Engineer: The target is an (S)-ureidoglycine aminohydrolase cupin domain-containing protein from Pseudomonadota.

Target sequence: MSILTIVDFSAPAKESSEYMPKAEAVLAGDPLQMVHTHFASPCGQLAAGTWEGTCGQWAVNFTESEYCEILEGVSVIRDADGVAKTVRAGDRFLIPAGFKGTWEVVEPCRKVFVSVEFKG

Starting nanobody, numbered sequentially rather than by an antibody scheme: QVQLQESGGGLVQAGGSLRLSCAASGSISSIDYMGWYRQAPGKEREFVAAIFPSGVTYYRDSVKGRFTISRDNAKNTVYLQMNSLKPEDTAVYYCAAIELLYYFGYAYWGQGTQVTVSS

This is the structural model for those sequences.
């Protein structure tokens, strides 16, 4: 395989998408999200890129495991019992598949993500 | 399927109070949280309050301190206590039960109950 097959996140993303969570899931603000996809496997089980979000709060269900590294801003992740984890620039963590709760962007937030769904 | 039945709407003078109820039945074990939404004529439906099974609650800023969402787990019923009502609270109020599915949530909706606040 060529060195050119290595995906460099400093290069332009292959695809960028802007979206809002569904209105029913939004609990505060207008959390607009931008996803810059740098890699997506043909089978759809692996995706990687960067994510940006504006201030707001929405309900989440992580059906895929997602590695996150926060590059900028502040977010608060809460589980279904309301227990909070504050994340900020430099923080690295993995959200396992099956996690439900809320994501709140407190200061406009940017992260690197790697998302993996095991389909067996 | 999930069925939702709202009650408790009506006409009330500004500064008054109303208590809305929403009874849930059917396949409710899959529901992740319940909430209240409202829609005034000519406006988009907007979030009012949500409650998770644990009792954790969330509110729209404009209703914080005036509205309280609560639940009775034994009756599968969610309540919205609305105090210090203002004419701006006039809307059809909808109960919702939200199931968080893979990439998106799915909402079951009640039929709505009219709340009218006169000045």
């Amino acid at each position: 395989m060529s060195i050119l097959t290595i995906v460099d996140f400093s290069a332009p993303a292959k695809e960028s998408s802007e979206y809002m969570p569904k209105a029913e899931a939004v609990l505060a603000g207008d959390p607009l999200q931008m996803v810059h996809t740098h890699f997506a496997s043909p089978c759809g089980q692996l995706a990687a890129g960067t994510w940006e979000g504006t201030c707001g709060q929405w309900a989440v269900n992580f059906t895929e495991s997602e590695y996150c590294e926060i590059l900028e801003g502040v977010s608060v992740i809460r589980d279904a019992d309301g227990v909070a984890k504050t994340v900020r620039a430099g923080d690295r963590f993995l959200i396992p598949a099956g996690f439900k709760g809320t994501w709140e962007v407190v200061e406009p937030c940017r992260k690197v993500f790697v998302s993996v769904e095991f389909k067996g | 399927q999930v069925q939702l039945q709202e009650s408790g709407g009506g006409l009330v003078q500004a500064g008054g109070s109303l208590r809305l109820s929403c009874a849930a039945s059917g396949s409710i074990s899959s529901i992740d949280y319940m909430g209240w939404y409202r829609q005034a004529p000519g406006k988009e439906r907007e979030f009012v309050a949500a409650i998770f099974p644990s009792g954790v609650t969330y509110y729209r800023d404009s209703v914080k301190g005036r509205f309280t969402i609560s639940r009775d787990n034994a009756k599968n019923t969610v309540y919205l206590q609305m105090n210090s009502l203002k004419p701006e609270d006039t809307a059809v109020y909808y109960c919702a039960a939200i199931e968080l599915l893979y990439y998106f949530g799915y909402a079951y909706w009640g039929q709505g109950t009219q709340v009218t606040v006169s000045s």

Analyst: All structures and binding effects here are computed predictions, not measurements.

Engineer: Would the binder mutation D32R, in CDR1, make binding worse or better?

Analyst: Worse, by prediction. D32 rests against the target's K100 and forms a salt bridge with it, while the arginine mutant has no reliable pose. Replacing a negative charge with a positive one beside that lysine probably turns attraction into repulsion. The starting design remains the running best.

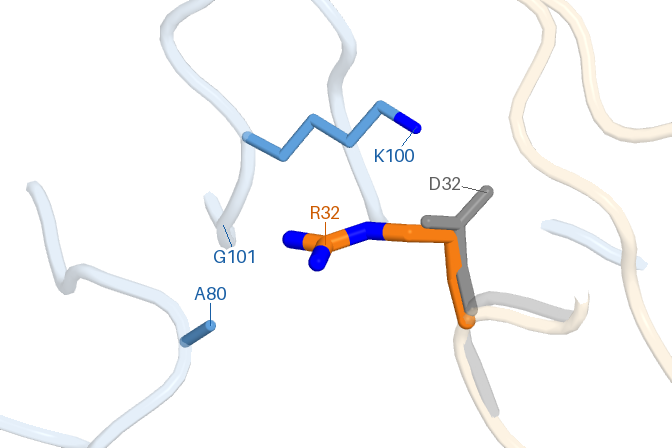
D32R laid onto the earlier pose near target A80, K100 and G101, with the old side chain gray, the new one orange and target residues blue. The close-ups each come from a single predicted structure, whose polar contacts are dashed; the discussion ignores those that don't recur across predictions.

Engineer: Which way does V56Y, in CDR2, shift affinity?

Analyst: Downward; predicted affinity drops. The compact valine lies against target D81 and G82, and with tyrosine the binder cannot be placed with confidence. The ring may be too large to sit so close to the target's backbone.

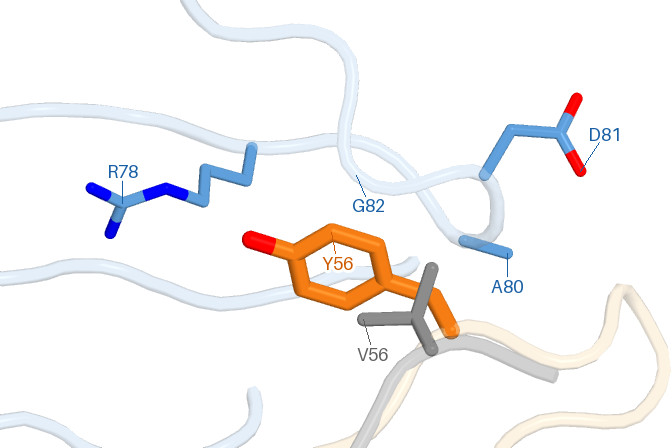
V56Y beside target R78, A80, D81 and G82.

Engineer: Is there any binding benefit from Y58F, also in CDR2?

Analyst: None. It's a predicted liability. Y58 touches target L27, Q57 and T102, and the mutant's pose is uncertain. Phenylalanine lacks only the hydroxyl, so that group seems to matter, although these contacts don't show why.

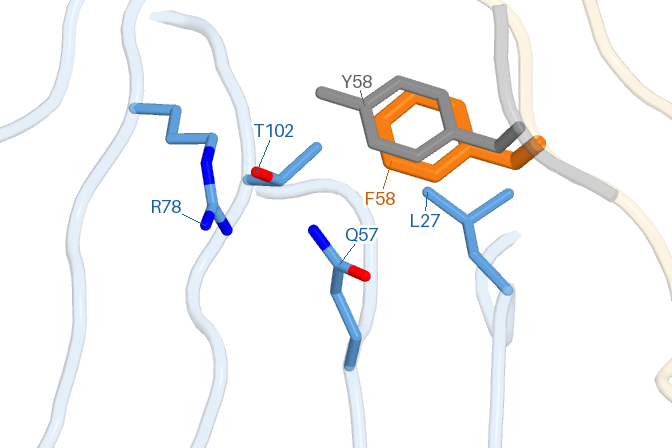
Y58F among target L27, Q57, R78 and T102.

Engineer: Does binding rise after L100W, in CDR3?

Analyst: No, it is expected to fall. The binder's L100 sits against target A59 and hydrogen-bonds through its backbone to target N61. No dependable pose emerges with tryptophan, whose bulk could push the backbone out of bonding range.

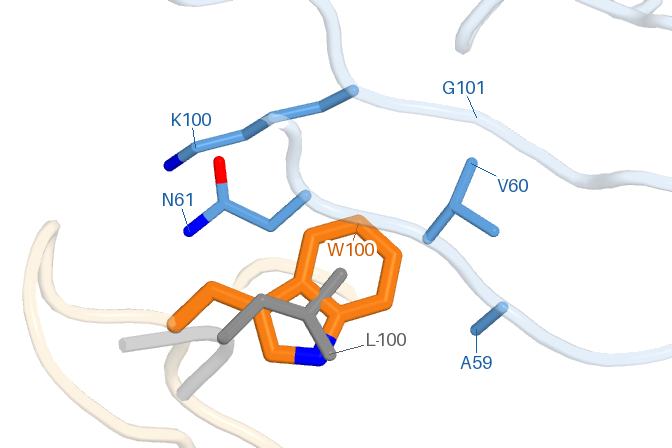
L100W near target A59, V60, N61 and K100.

Engineer: What's the likely effect of D32A and Y58F together?

Analyst: A predicted loss in binding, with no clear pose. Alanine cannot form the salt bridge to target K100, and phenylalanine alters the ring that meets target L27, Q57 and T102. Y58F is unfavorable alone, so the pair doesn't establish what D32A costs.

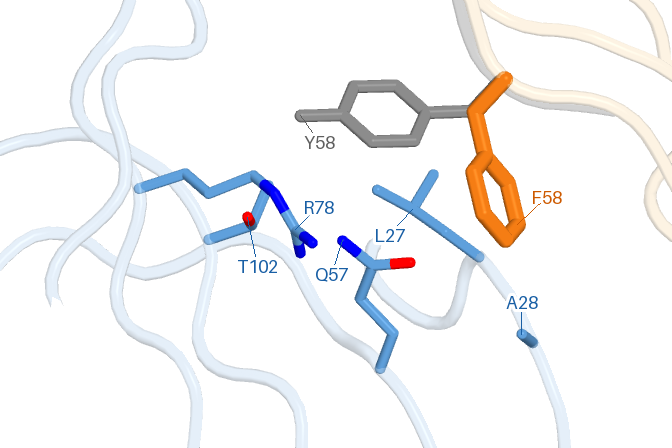
Y58F in the double mutant, laid onto the earlier pose near target L27, Q57, R78 and T102.

Engineer: Does the L100I mutant outperform the running best?

Analyst: No, it is predicted to underperform. Leucine contacts target A59 and N61, whereas isoleucine leaves the binder's placement unresolved. The two are the same size, but isoleucine branches nearer the backbone, which suggests that shape matters here. The running best is still the starting design.

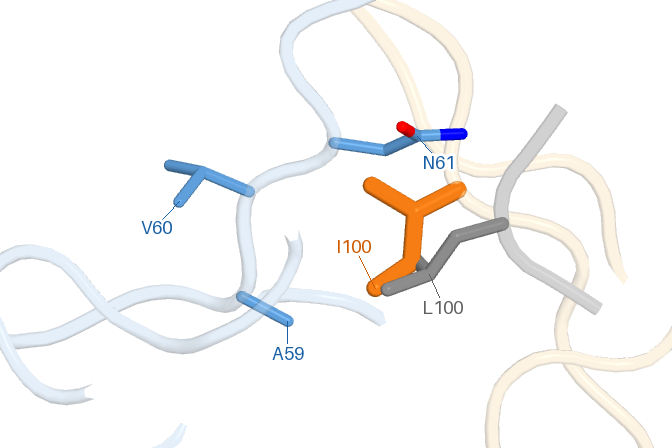
L100I beside target A59, V60 and N61.

Engineer: Would S54G, in CDR2, make this binder worse or better?

Analyst: Better, in the predictions. Serine hydrogen-bonds to the backbone of target A80 and touches target D81. Glycine makes a backbone-to-backbone hydrogen bond with A80 instead, and the binder's Y58 gains a hydrogen bond to target T102. With no side chain, glycine may let the loop turn more comfortably against the target. S54G is carried forward.

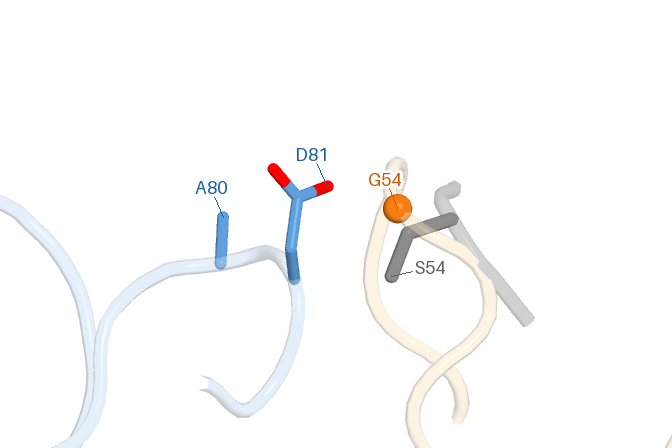
S54G next to target A80 and D81.

Engineer: In which direction does D32W move affinity?

Analyst: Downward; computed affinity drops sharply. Tryptophan has no charge to replace the salt bridge to target K100, and the mutant yields no trustworthy pose. Its large ring may also crowd the site.

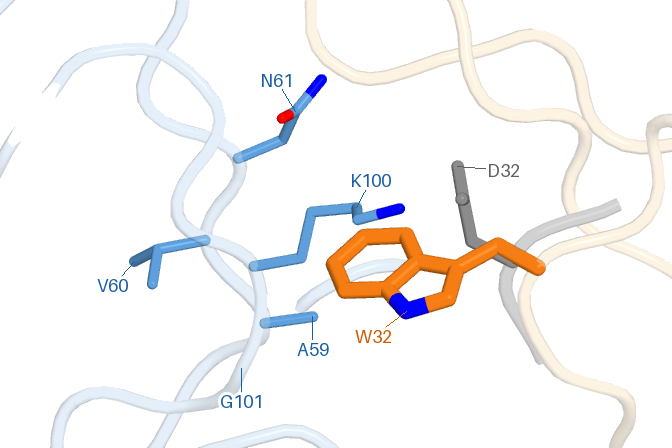
D32W near target V60, N61, K100 and G101.

Engineer: Any binding benefit from Y33F, in CDR1?

Analyst: Yes, a predicted benefit. Y33 touches target A59 and hydrogen-bonds to the backbone of target E24. Phenylalanine keeps the A59 contact and gives up the bond, while the binder's I98 comes into contact with E24. Burying a hydroxyl means stripping water from it, and this bond may not have repaid that cost. Y33F joins S54G in the running best.

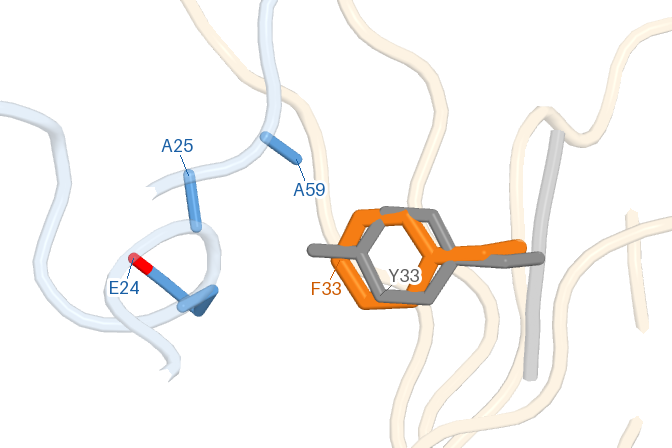
Y33F with target E24, A25 and A59.

Engineer: Does binding rise after Y58D in CDR2 plus Y102L in CDR3?

Analyst: No, modelled binding falls, and the binder adopts a different pose. In the running best, Y58 lies across target L27, Q57, R78 and T102, hydrogen-bonding to the last. Aspartate trades all that for a salt bridge with R78. The binder's Y102 touches target T63 and E64 and hydrogen-bonds to E64, while leucine only grazes target N61 and T63. Either mutation could be responsible.

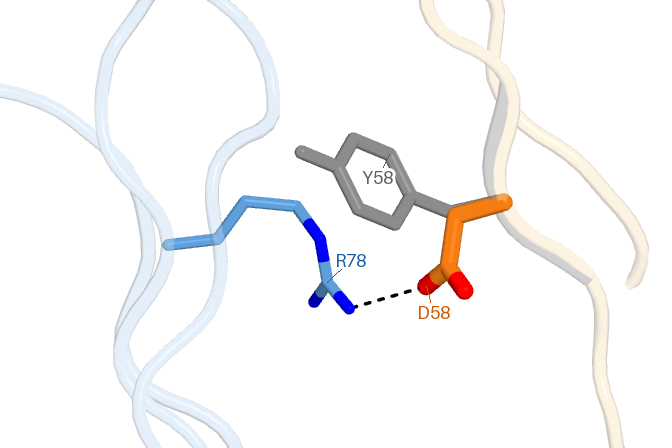
Y58D and target R78, with the old binder laid onto the new pose.

Engineer: What's the likely effect of D32T?

Analyst: A loss in binding is expected. The salt bridge to target K100 disappears, and threonine scarcely reaches target V60 and N61. Elsewhere, binder F33 gains contact with target A25, and binder F52 and V56 with target A80, but binder L100 and F104 lose their packing against target N61 and K22, respectively. Even a small, neutral replacement fares worse, which points to the charge as what matters.

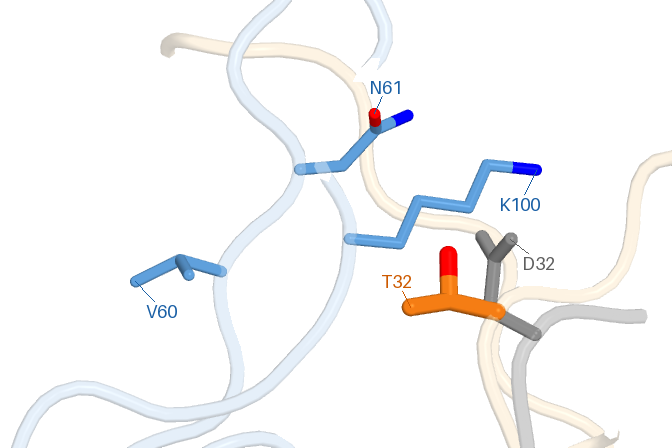
D32T beside target V60, N61 and K100.

Engineer: Does the mutant with D32Y and L100F outperform the running best?

Analyst: No, it is predicted to underperform by a wide margin, and it has no convincing pose. Tyrosine removes the charge that pairs with target K100, and phenylalanine puts a rigid ring where leucine fits against target A59, V60 and N61. Lost attraction and poor fit are both plausible, but their shares can't be separated.

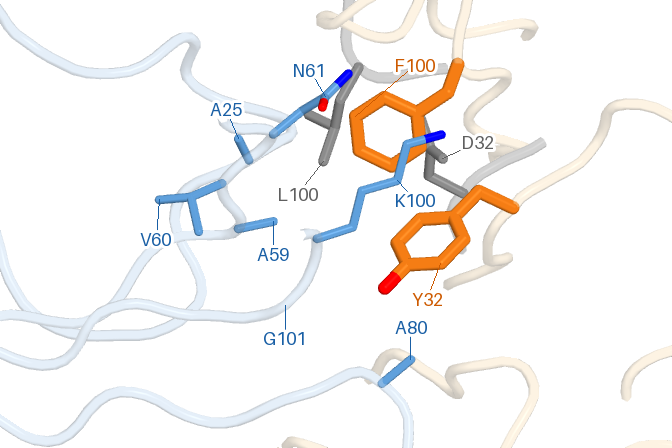
L100F and D32Y laid onto the earlier pose near target A59, V60, N61 and K100.

Engineer: Would Y102K with G105P, both in CDR3, make binding worse or better?

Analyst: Far better, as modelled. Lysine keeps tyrosine's contact with target T63, gives up the packing and hydrogen bond with target E64, and forms a salt bridge with target E117. Glycine only brushes target K22, whereas proline rests against both K22 and A25 and may stiffen the loop. Binder F52 also gains contact with target A80, while binder Y58 loses its hydrogen bond to target T102 and binder A107 leaves target E24. Neither mutation can take the credit alone, and both enter the running best.

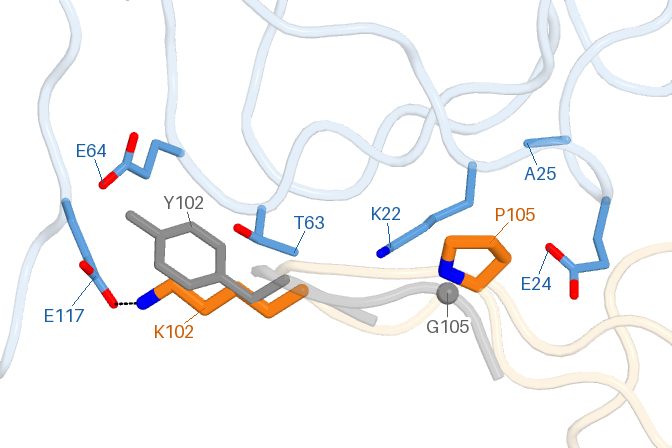
Y102K and G105P with target K22, A25, T63, E64 and E117.

Engineer: Which way do G54Y and K102L together shift affinity?

Analyst: Downward; predicted affinity drops steeply. Tyrosine touches target D81 but lacks glycine's backbone hydrogen bond with target A80. Leucine still meets target T63 but cannot pair with target E117. Binder F52 also loses target A80 and T102, and binder Y58 loses target R78. The cost may come from a disturbed CDR2, the missing salt bridge, or both.

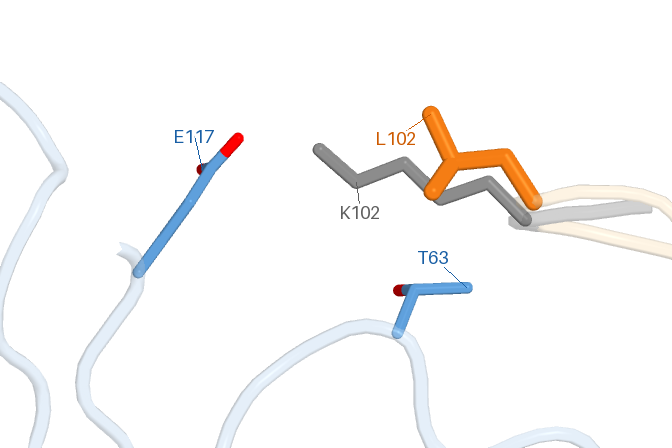
K102L beside target T63 and E117.

Engineer: Is there any binding benefit from Y58T?

Analyst: None. It's predicted to be a major liability. Tyrosine spans target L27, Q57, R78 and T102, but threonine reaches only L27. Binder F33 and F52 pick up contacts with L27 too, apparently without making up for the ring's broad surface.

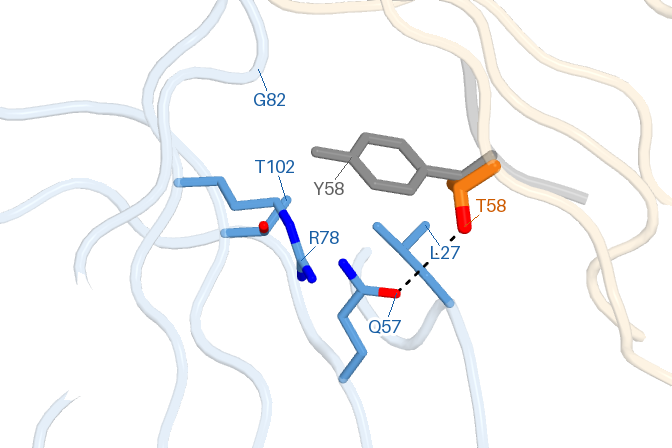
Y58T among target L27, Q57, R78 and T102.

Engineer: Does binding rise after F52S, in CDR2?

Analyst: No, computed binding falls a long way. F52 lies against target A80 and T102, while serine offers a hydrogen bond to the A80 backbone. Binder G54 loses its own bond to A80, and binder Y37 and Y58 lose packing against target E24 and R78, respectively, though binder P105 gains contact with E24. The ring probably helps seat its neighbors as well as covering the target.

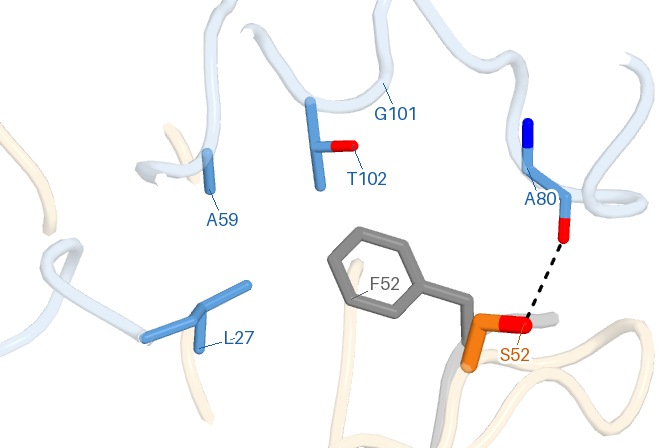
F52S near target L27, A59, A80 and T102.

Engineer: Which design comes out best overall?

Analyst: The one carrying Y33F, S54G, Y102K and G105P. It is predicted to bind far better than the start, and its interface is modelled with confidence.

Its sequence: QVQLQESGGGLVQAGGSLRLSCAASGSISSIDFMGWYRQAPGKEREFVAAIFPGGVTYYRDSVKGRFTISRDNAKNTVYLQMNSLKPEDTAVYYCAAIELLKYFPYAYWGQGTQVTVSS

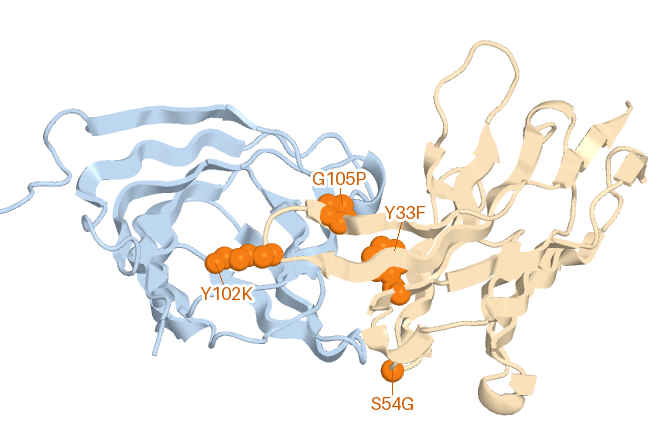
The whole final complex, with the target pale blue, the binder pale orange and the side chains that differ from the start as orange spheres.

Engineer: What does this target want from a binder?

Analyst: The predictions favor complementary charges and closely fitted packing. In CDR1, that means aspartate at 32 to pair with target K100, and phenylalanine at 33 against target A59. In CDR2, they favor phenylalanine at 52 on target A80 and T102, glycine at 54 bonding to the A80 backbone, compact valine at 56, and tyrosine at 58 across target L27, Q57, R78 and T102.

In CDR3, they favor leucine at 100 against target A59 and N61, plus the combination of lysine at 102 for target E117 and proline at 105 for target K22 and A25. The binder's framework adds Y37 and W109 on target E24 and F47 on target L27, though no mutant tests them.

The predictions argue against removing the charge at binder position 32, putting large rings at 56 or 100, swapping leucine 100 for isoleucine, shrinking 52 or 58, or combining tyrosine at 54 with leucine at 102. They also suggest judging each hydroxyl by its surroundings, since tyrosine to phenylalanine is favored at 33 and disfavored at 58.